# A nanobody against a LysR family regulator

The target is a LysR family transcriptional regulator from Streptomyces, possibly just one domain of it. The site is a mostly helical surface, and the binder is a nanobody of 119 residues.

Target sequence: MELRSLRHFSALAETLNFRVAAEHLHLTQPALTRSIAALERELGVQLFDRDKRHVALTADGAELLERAGEVLADAERLPPPPRG

Starting nanobody: EVQLVESGGGLVQPGGSLRLSCAASGRTRGINAMGWFRQAPGQEREFVALIFWITGITDYSDSAKGRFTISRDNAKNTVYLQMNSLKPEDTGVYFCAATIRSPGRYEYWGQGTQVTVSS

In silico complex, binder last:
């Protein structure tokens, strides 16, 4: 699981709005959708409840959001990783 | 179980600037967004700005856009509102607020700090 996927997830999880999250991330909405779906496959859980008109976090999504906040805060304090 | 403490209010002349601070303490782990609201005497409390806790995504009211900037310092669990080009219409009590898990539902509120813009 990459930090980039957590950033995509966190933007959608906090805003619950694909358009707003995608705009912030400088992504198209289909690209964000694919990133979220790939993360859900990797983790083996649904992170969002996908009603046709509403985006909501599942319980697993809410748990991941709390952990993502800790991970992303720690990553911001580190120097960029060496390219290797 | 989140406590919010505002500071930075005061008296300022039109055209001046103030910076408000809101320190969060307690169970801050679940905060989704923090924001600022204001209330003038005899009026309803109105939205000013918000910032999402993890991503830093912001939103502003029409009256705040271009003049106010919301920011956060995660290390200090603190949110700031930089207010520039202040007008008498900005006078009021400014409240810090926080949402938990669900956007748009502000469950925790500070005590408010007075901002007065007057000659």
């Amino acid at each position: 699981m990459e930090l980039r996927s957590l950033r995509h997830f966190s933007a959608l999880a906090e805003t619950l709005n694909f358009r707003v999250a995608a705009e912030h991330l400088h992504l198209t909405q289909p690209a964000l959708t694919r990133s979220i779906a790939a993360l859900e496959r990797e983790l083996g859980v649904q992170l969002f409840d996908r009603d046709k008109r509403h985006v909501a976090l599942t319980a697993d999504g809410a748990e991941l959001l709390e952990r993502a906040g800790e991970v992303l805060a720690d990553a911001e304090r580190l120097p960029p990783p060496p390219r290797g | 179980e989140v406590q919010l403490v505002e500071s930075g209010g005061g008296l300022v002349q039109p055209g001046g600037s103030l910076r408000l601070s809101c320190a969060a303490s307690g169970r801050t782990r679940g905060i989704n967004a923090m924001g600022w609201f204001r209330q003038a005497p005899g009026q309803e409390r109105e939205f000013v700005a918000l910032i999402f806790w993890i991503t830093g995504i912001t939103d502003y009211s029409d009256s705040a856009k271009g003049r106010f900037t919301i920011s956060r310092d995660n290390a200090k669990n603190t949110v700031y509102l930089q207010m520039n080009s202040l007008k008498p219409e900005d006078t009021g009590v400014y409240f810090c607020a926080a949402t938990i898990r669900s956007p748009g539902r502000y469950e925790y509120w500070g005590q408010g700090t007075q901002v007065t813009v007057s000659s």

All structures and outcomes here come from computed predictions, so real binding may differ. Residues are numbered sequentially along each chain, without an antibody numbering scheme.

The site includes the target's S10, A11, E14, T15 and H24, a loop residue at L16, and a helical stretch around L65 and G69. The nanobody meets it with its binding loops, CDR1, CDR2 and CDR3. Each variant makes one replacement in the template, meaning the best design so far, and is compared with that template.

## CDR2 and CDR3 at the helical face

What happens if the nanobody's CDR2 takes the replacement T55K? Predicted affinity is lower. T55 rests against the target's S10 and A11 and hydrogen-bonds to E14 through both backbone and side chain. With lysine, the complex has no reliable modelled arrangement. A positive charge near a glutamate looks attractive, but a long side chain probably cannot stand in for a short hydroxyl group at such close range.

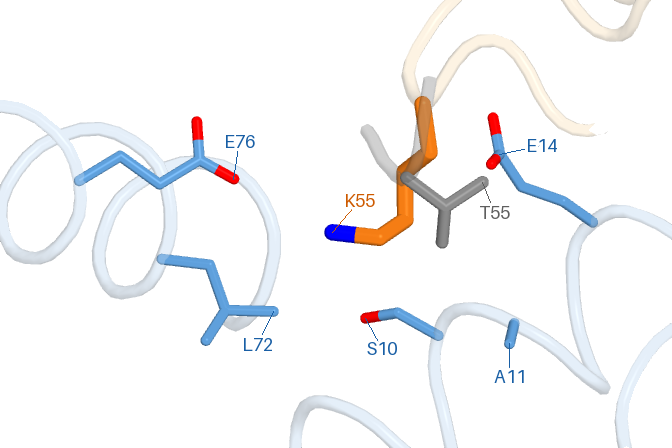
T55K beside the target's S10, A11 and E14, with the old side chain gray, the new one orange and target residues blue. Here and below, any dashes link polar atoms that lie close in one sampled model; the description keeps to bonds found in a majority of the models.

How does P103T, in CDR3, compare? Predicted affinity is about the same. The proline lies against the target's L16, whereas threonine makes no lasting contact. Losing that contact appears to cost little in this template, and proline stays.

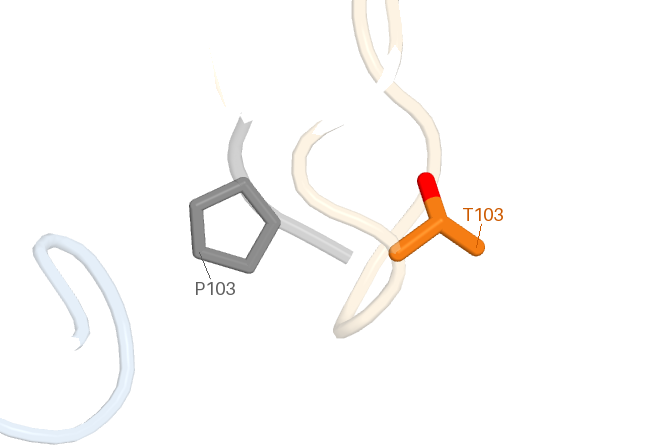
P103T, with the old binder laid onto the new pose and no target residue close enough to draw.

Does shortening an acidic side chain in CDR3, with E107D, matter? There is no appreciable predicted gain or loss. Neither residue engages the target consistently and the charge is preserved, which may explain the indifference.

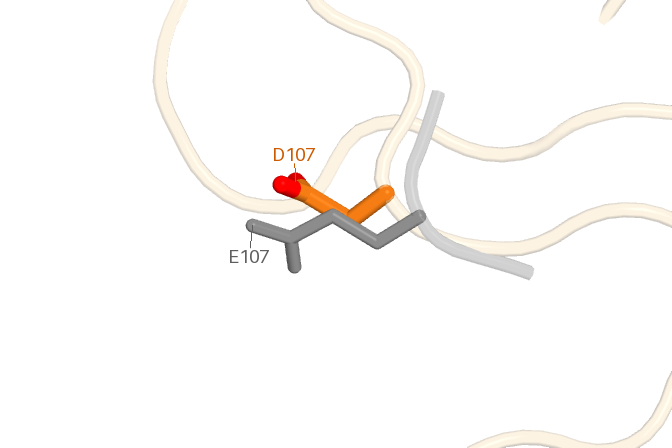
E107D, with no target residue close enough to draw.

Back in CDR2, what comes of I54R? The result is a predicted loss. I54 hydrogen-bonds to the target's E14 through its backbone and fits against E14, L65 and G69. The arginine variant cannot be placed on the target with confidence. Leucine and glycine offer a largely nonpolar surface, which likely suits a compact hydrocarbon better than a long, charged group. The template is still the starting design.

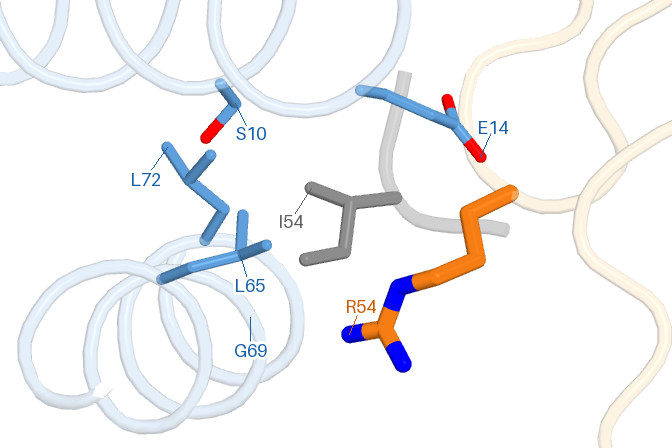
I54R among the target's E14, L65 and G69.

## The CDR2 side chains near T15

What does I57M do in CDR2? Predicted affinity is higher. Isoleucine touches the target's A11, T15 and H24. Methionine keeps A11 and H24, while the nanobody's P103 now meets T15. An unbranched, flexible side chain of similar size may settle more easily here and let CDR3 approach. This variant becomes the template.

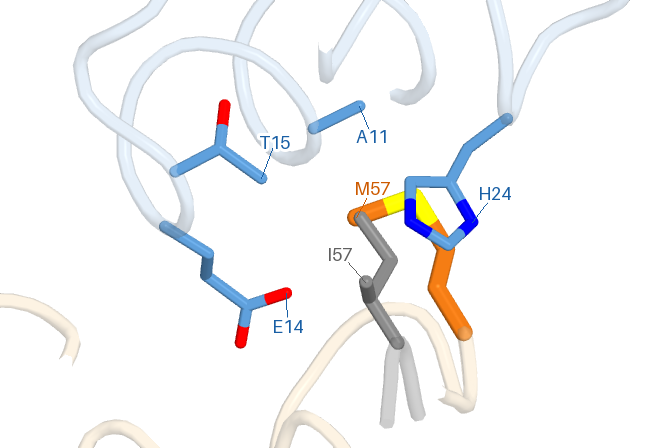
I57M with the target's A11, T15 and H24.

And if F52Y adds a hydroxyl to a CDR2 ring? This brings a predicted gain, and Y52 is carried forward alongside M57. Both rings lie against the target's E14 and T15, so the contacts do not explain the difference. Tyrosine may suit these polar neighbours better, although no new hydrogen bond is seen.

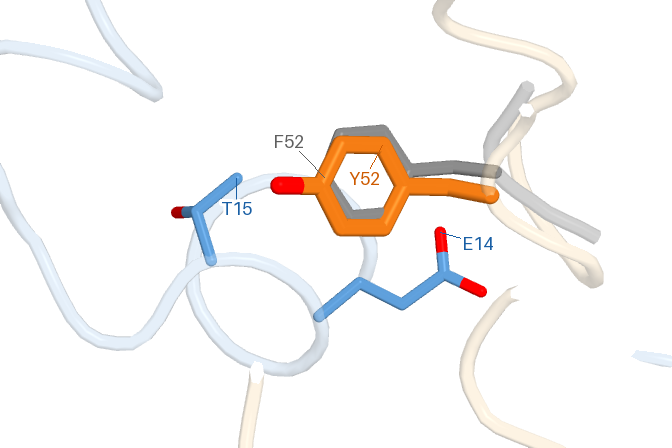
F52Y beside the target's E14 and T15.

What about removing that side chain altogether, with Y52G? Predicted affinity is much lower. The tyrosine covers the target's E14 and T15, and with glycine no dependable binding position emerges. The ring probably supplies an important packing surface, and glycine may also loosen the loop.

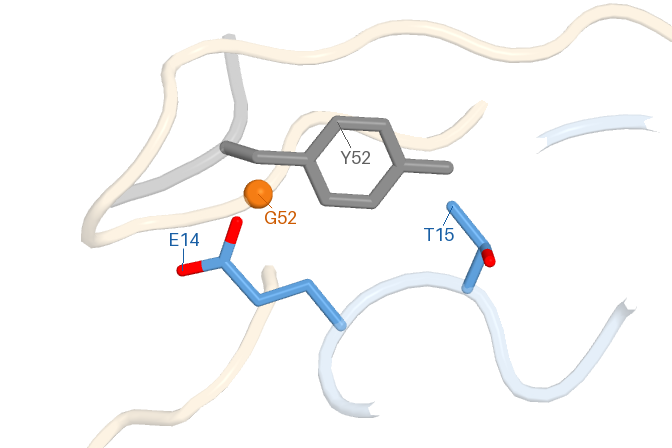
Y52G with the target's E14 and T15.

## Across the binding loops

How does CDR3 respond to R101P? Predicted affinity falls. R101 forms a salt bridge with the target's E66 in the starting design, but in the current template it only grazes L16. Proline instead touches the target's L57. A new contact is thus no guarantee of improvement. Proline restricts the backbone and removes a positive charge near an acidic surface, and either could be responsible.

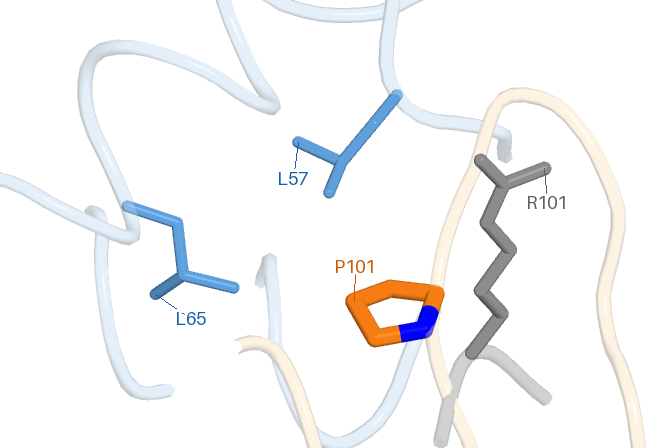
R101P with the target's L57 and L65.

Does G104D, a new charge in CDR3, change anything? Predicted affinity holds roughly level. Neither glycine nor aspartate keeps a contact with the target. Elsewhere, the nanobody's T55 comes to rest against E14 without evident benefit, and the template keeps G104.

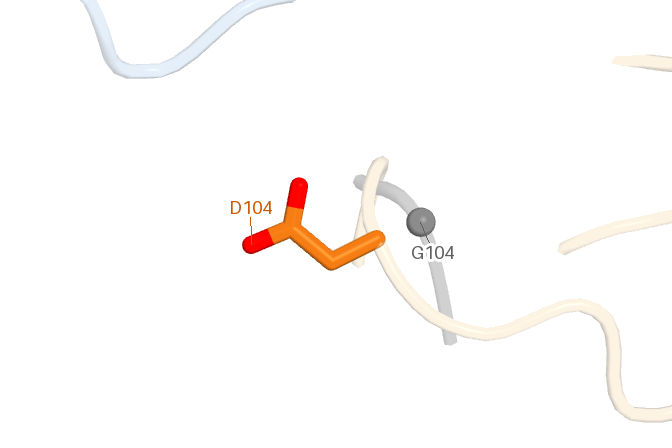
G104D, with no target residue near enough to be shown.

What follows from A33N in CDR1? Predicted affinity rises. Neither residue has a persistent target contact, and the nanobody's T55 even loses its contact with A11, so the contacts leave the result unexplained. An indirect effect on loop shape is possible, since the neighbouring N32 hydrogen-bonds to the backbone of the target's E14. N33 joins Y52 and M57 in the template.

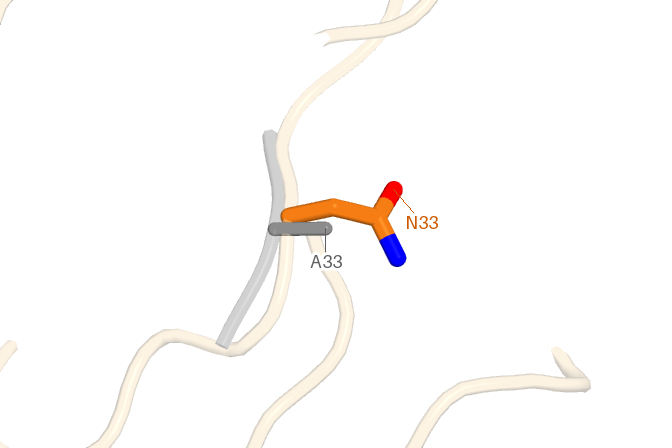
A33N, with no target residue close enough to draw.

How does lysine fare in CDR2, as Y52K? The predicted loss is large. The tyrosine's packing against the target's E14 and T15 gives way to an uncertain placement of the whole nanobody. Taken with the phenylalanine and glycine results, this suggests that the position needs a broad aromatic face, for which a charge complementary to E14 is no substitute.

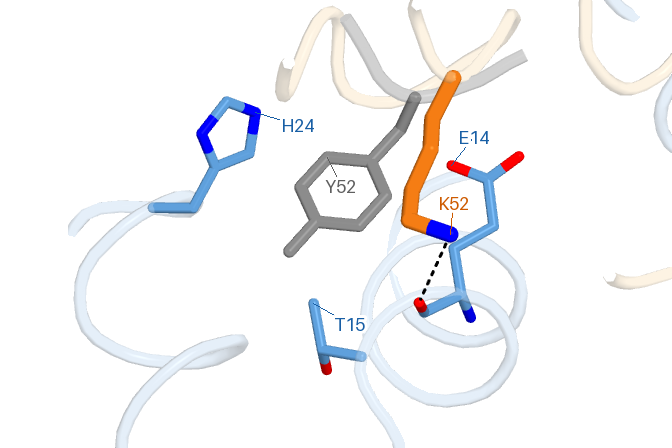
Y52K with the target's E14, T15 and H24.

Is CDR1 sensitive to M34I? Predicted affinity hardly moves. Neither side chain has a steady hold on the target, and this position usually points into the nanobody's core, where either hydrophobic residue may fit. The nanobody's P103 loses a contact with E14 at no clear cost. M34 stays.

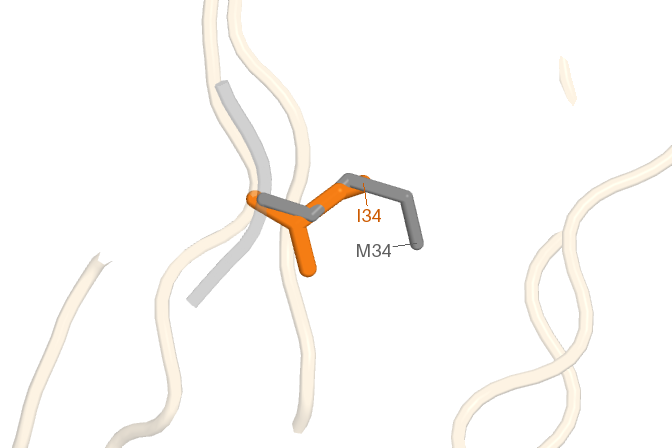
M34I, with no target residue near enough to be shown.

## The loops around E14 and H24

What is the effect of W53K in CDR2? Predicted affinity drops sharply. Yet lysine preserves the backbone hydrogen bond that tryptophan makes to the target's E14, and the nanobody's T55 regains A11. The contacts do not account for the loss. The bulky ring may support the loop's shape, in which case a residue can matter greatly even when only its backbone meets the target.

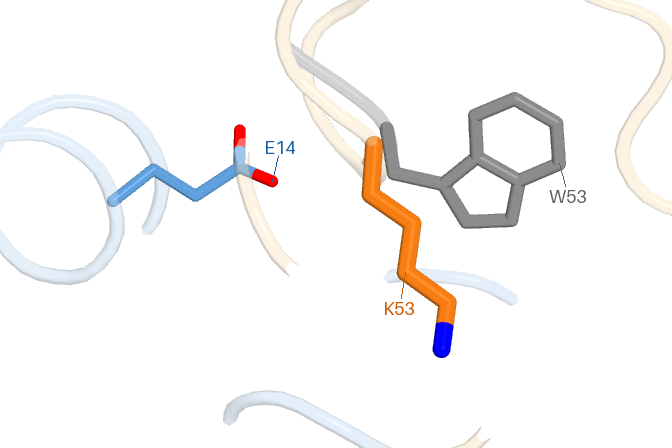
W53K next to the target's E14.

How does P103I fare in CDR3? Predicted affinity is lower. In this template the proline nestles against the target's E14, T15 and L16, while isoleucine keeps none of these contacts. Elsewhere, the nanobody's T55 touches A11 and its R72 forms a salt bridge with E76, without making up the difference. Threonine also loses contact here but is tolerated in the starting design, perhaps because proline is less engaged there. Since both template and replacement differ, that remains an inference.

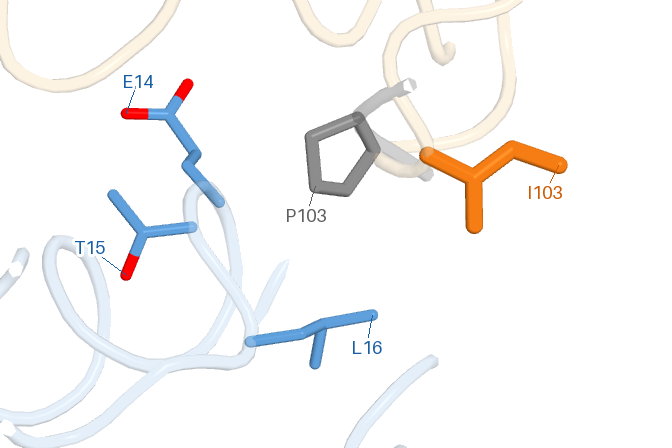
P103I with the target's E14, T15 and L16.

What does G104D do now that N33 is present? Once again, predicted affinity is essentially unchanged. Position 104 stays clear of the target with either residue. The nanobody's R29 gains a contact with E66 and its P103 loses one with E14, shifts that may be minor or may offset each other. Glycine is retained.

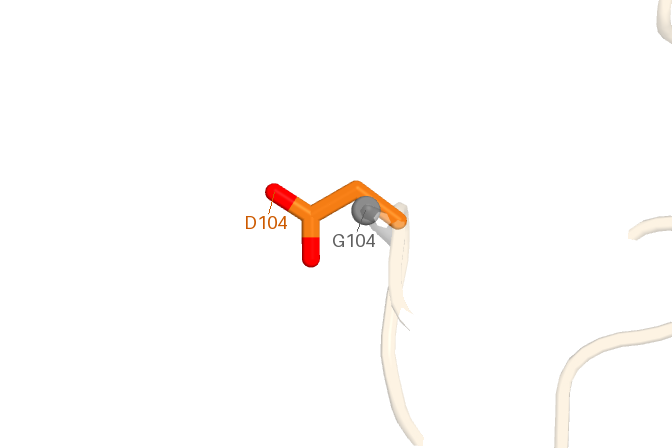
G104D, again with no target residue close enough to draw.

What happens with a larger CDR2 side chain, M57W? There is a large predicted loss. Tryptophan keeps methionine's contacts with the target's A11 and H24 and also reaches A21 and L25, while the nanobody's T55 regains A11. However, the hydrogen bond from the nanobody's D59 to H24 disappears. The rigid ring probably crowds a space that accepts isoleucine and better suits methionine, disturbing the neighbouring polar contact.

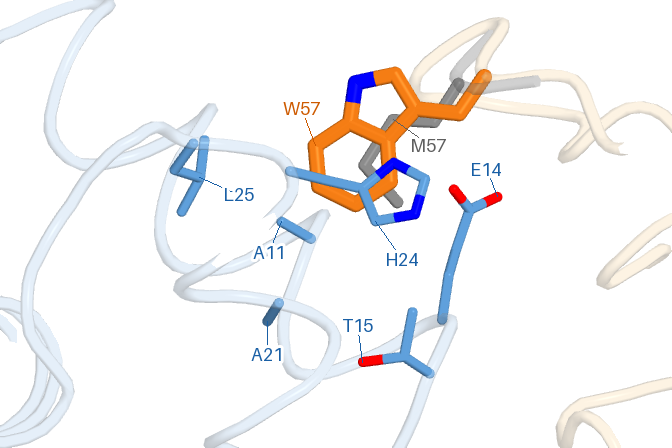
M57W among the target's A11, A21, H24 and L25.

## The interface as a whole

The best design carries A33N, F52Y and I57M. Its predicted affinity is much higher than that of the starting nanobody, and its interface is modelled with confidence.

Final nanobody: EVQLVESGGGLVQPGGSLRLSCAASGRTRGINNMGWFRQAPGQEREFVALIYWITGMTDYSDSAKGRFTISRDNAKNTVYLQMNSLKPEDTGVYFCAATIRSPGRYEYWGQGTQVTVSS

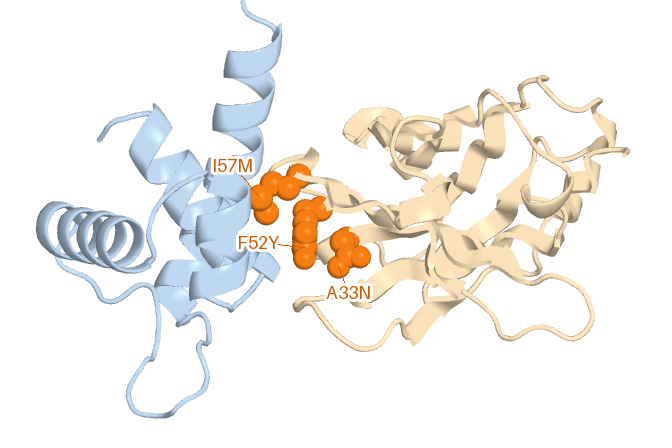
The final complex, with the target pale blue, the binder pale orange and side chains that differ from the start as orange spheres.

The predictions favor a binder built around the target's E14. The nanobody's N32 hydrogen-bonds to that residue's backbone, while the backbones of W53, I54 and T55, along with the T55 hydroxyl, bond to E14 as well. At the edges, the nanobody's R29 pairs with E66 and its D59 with H24, though neither position is varied here.

The favored binder side chains are an aromatic ring at 52, preferably tyrosine, over E14 and T15; tryptophan at 53; a compact hydrophobic residue at 54 against L65 and G69; a small hydroxyl-bearing residue at 55; and flexible methionine at 57 against A11 and H24. Proline at 103 suits the surface from E14 to L16, and asparagine at 33 is favored without any steady contact. Positions 34, 104 and 107 tolerate the replacements tried.

The predictions argue against long, positively charged side chains at 52 through 55, despite the nearby glutamate, and against glycine at 52, tryptophan at 57, proline at 101 and isoleucine at 103. At this site, a close fit around E14 appears to count for more than added charge or bulk.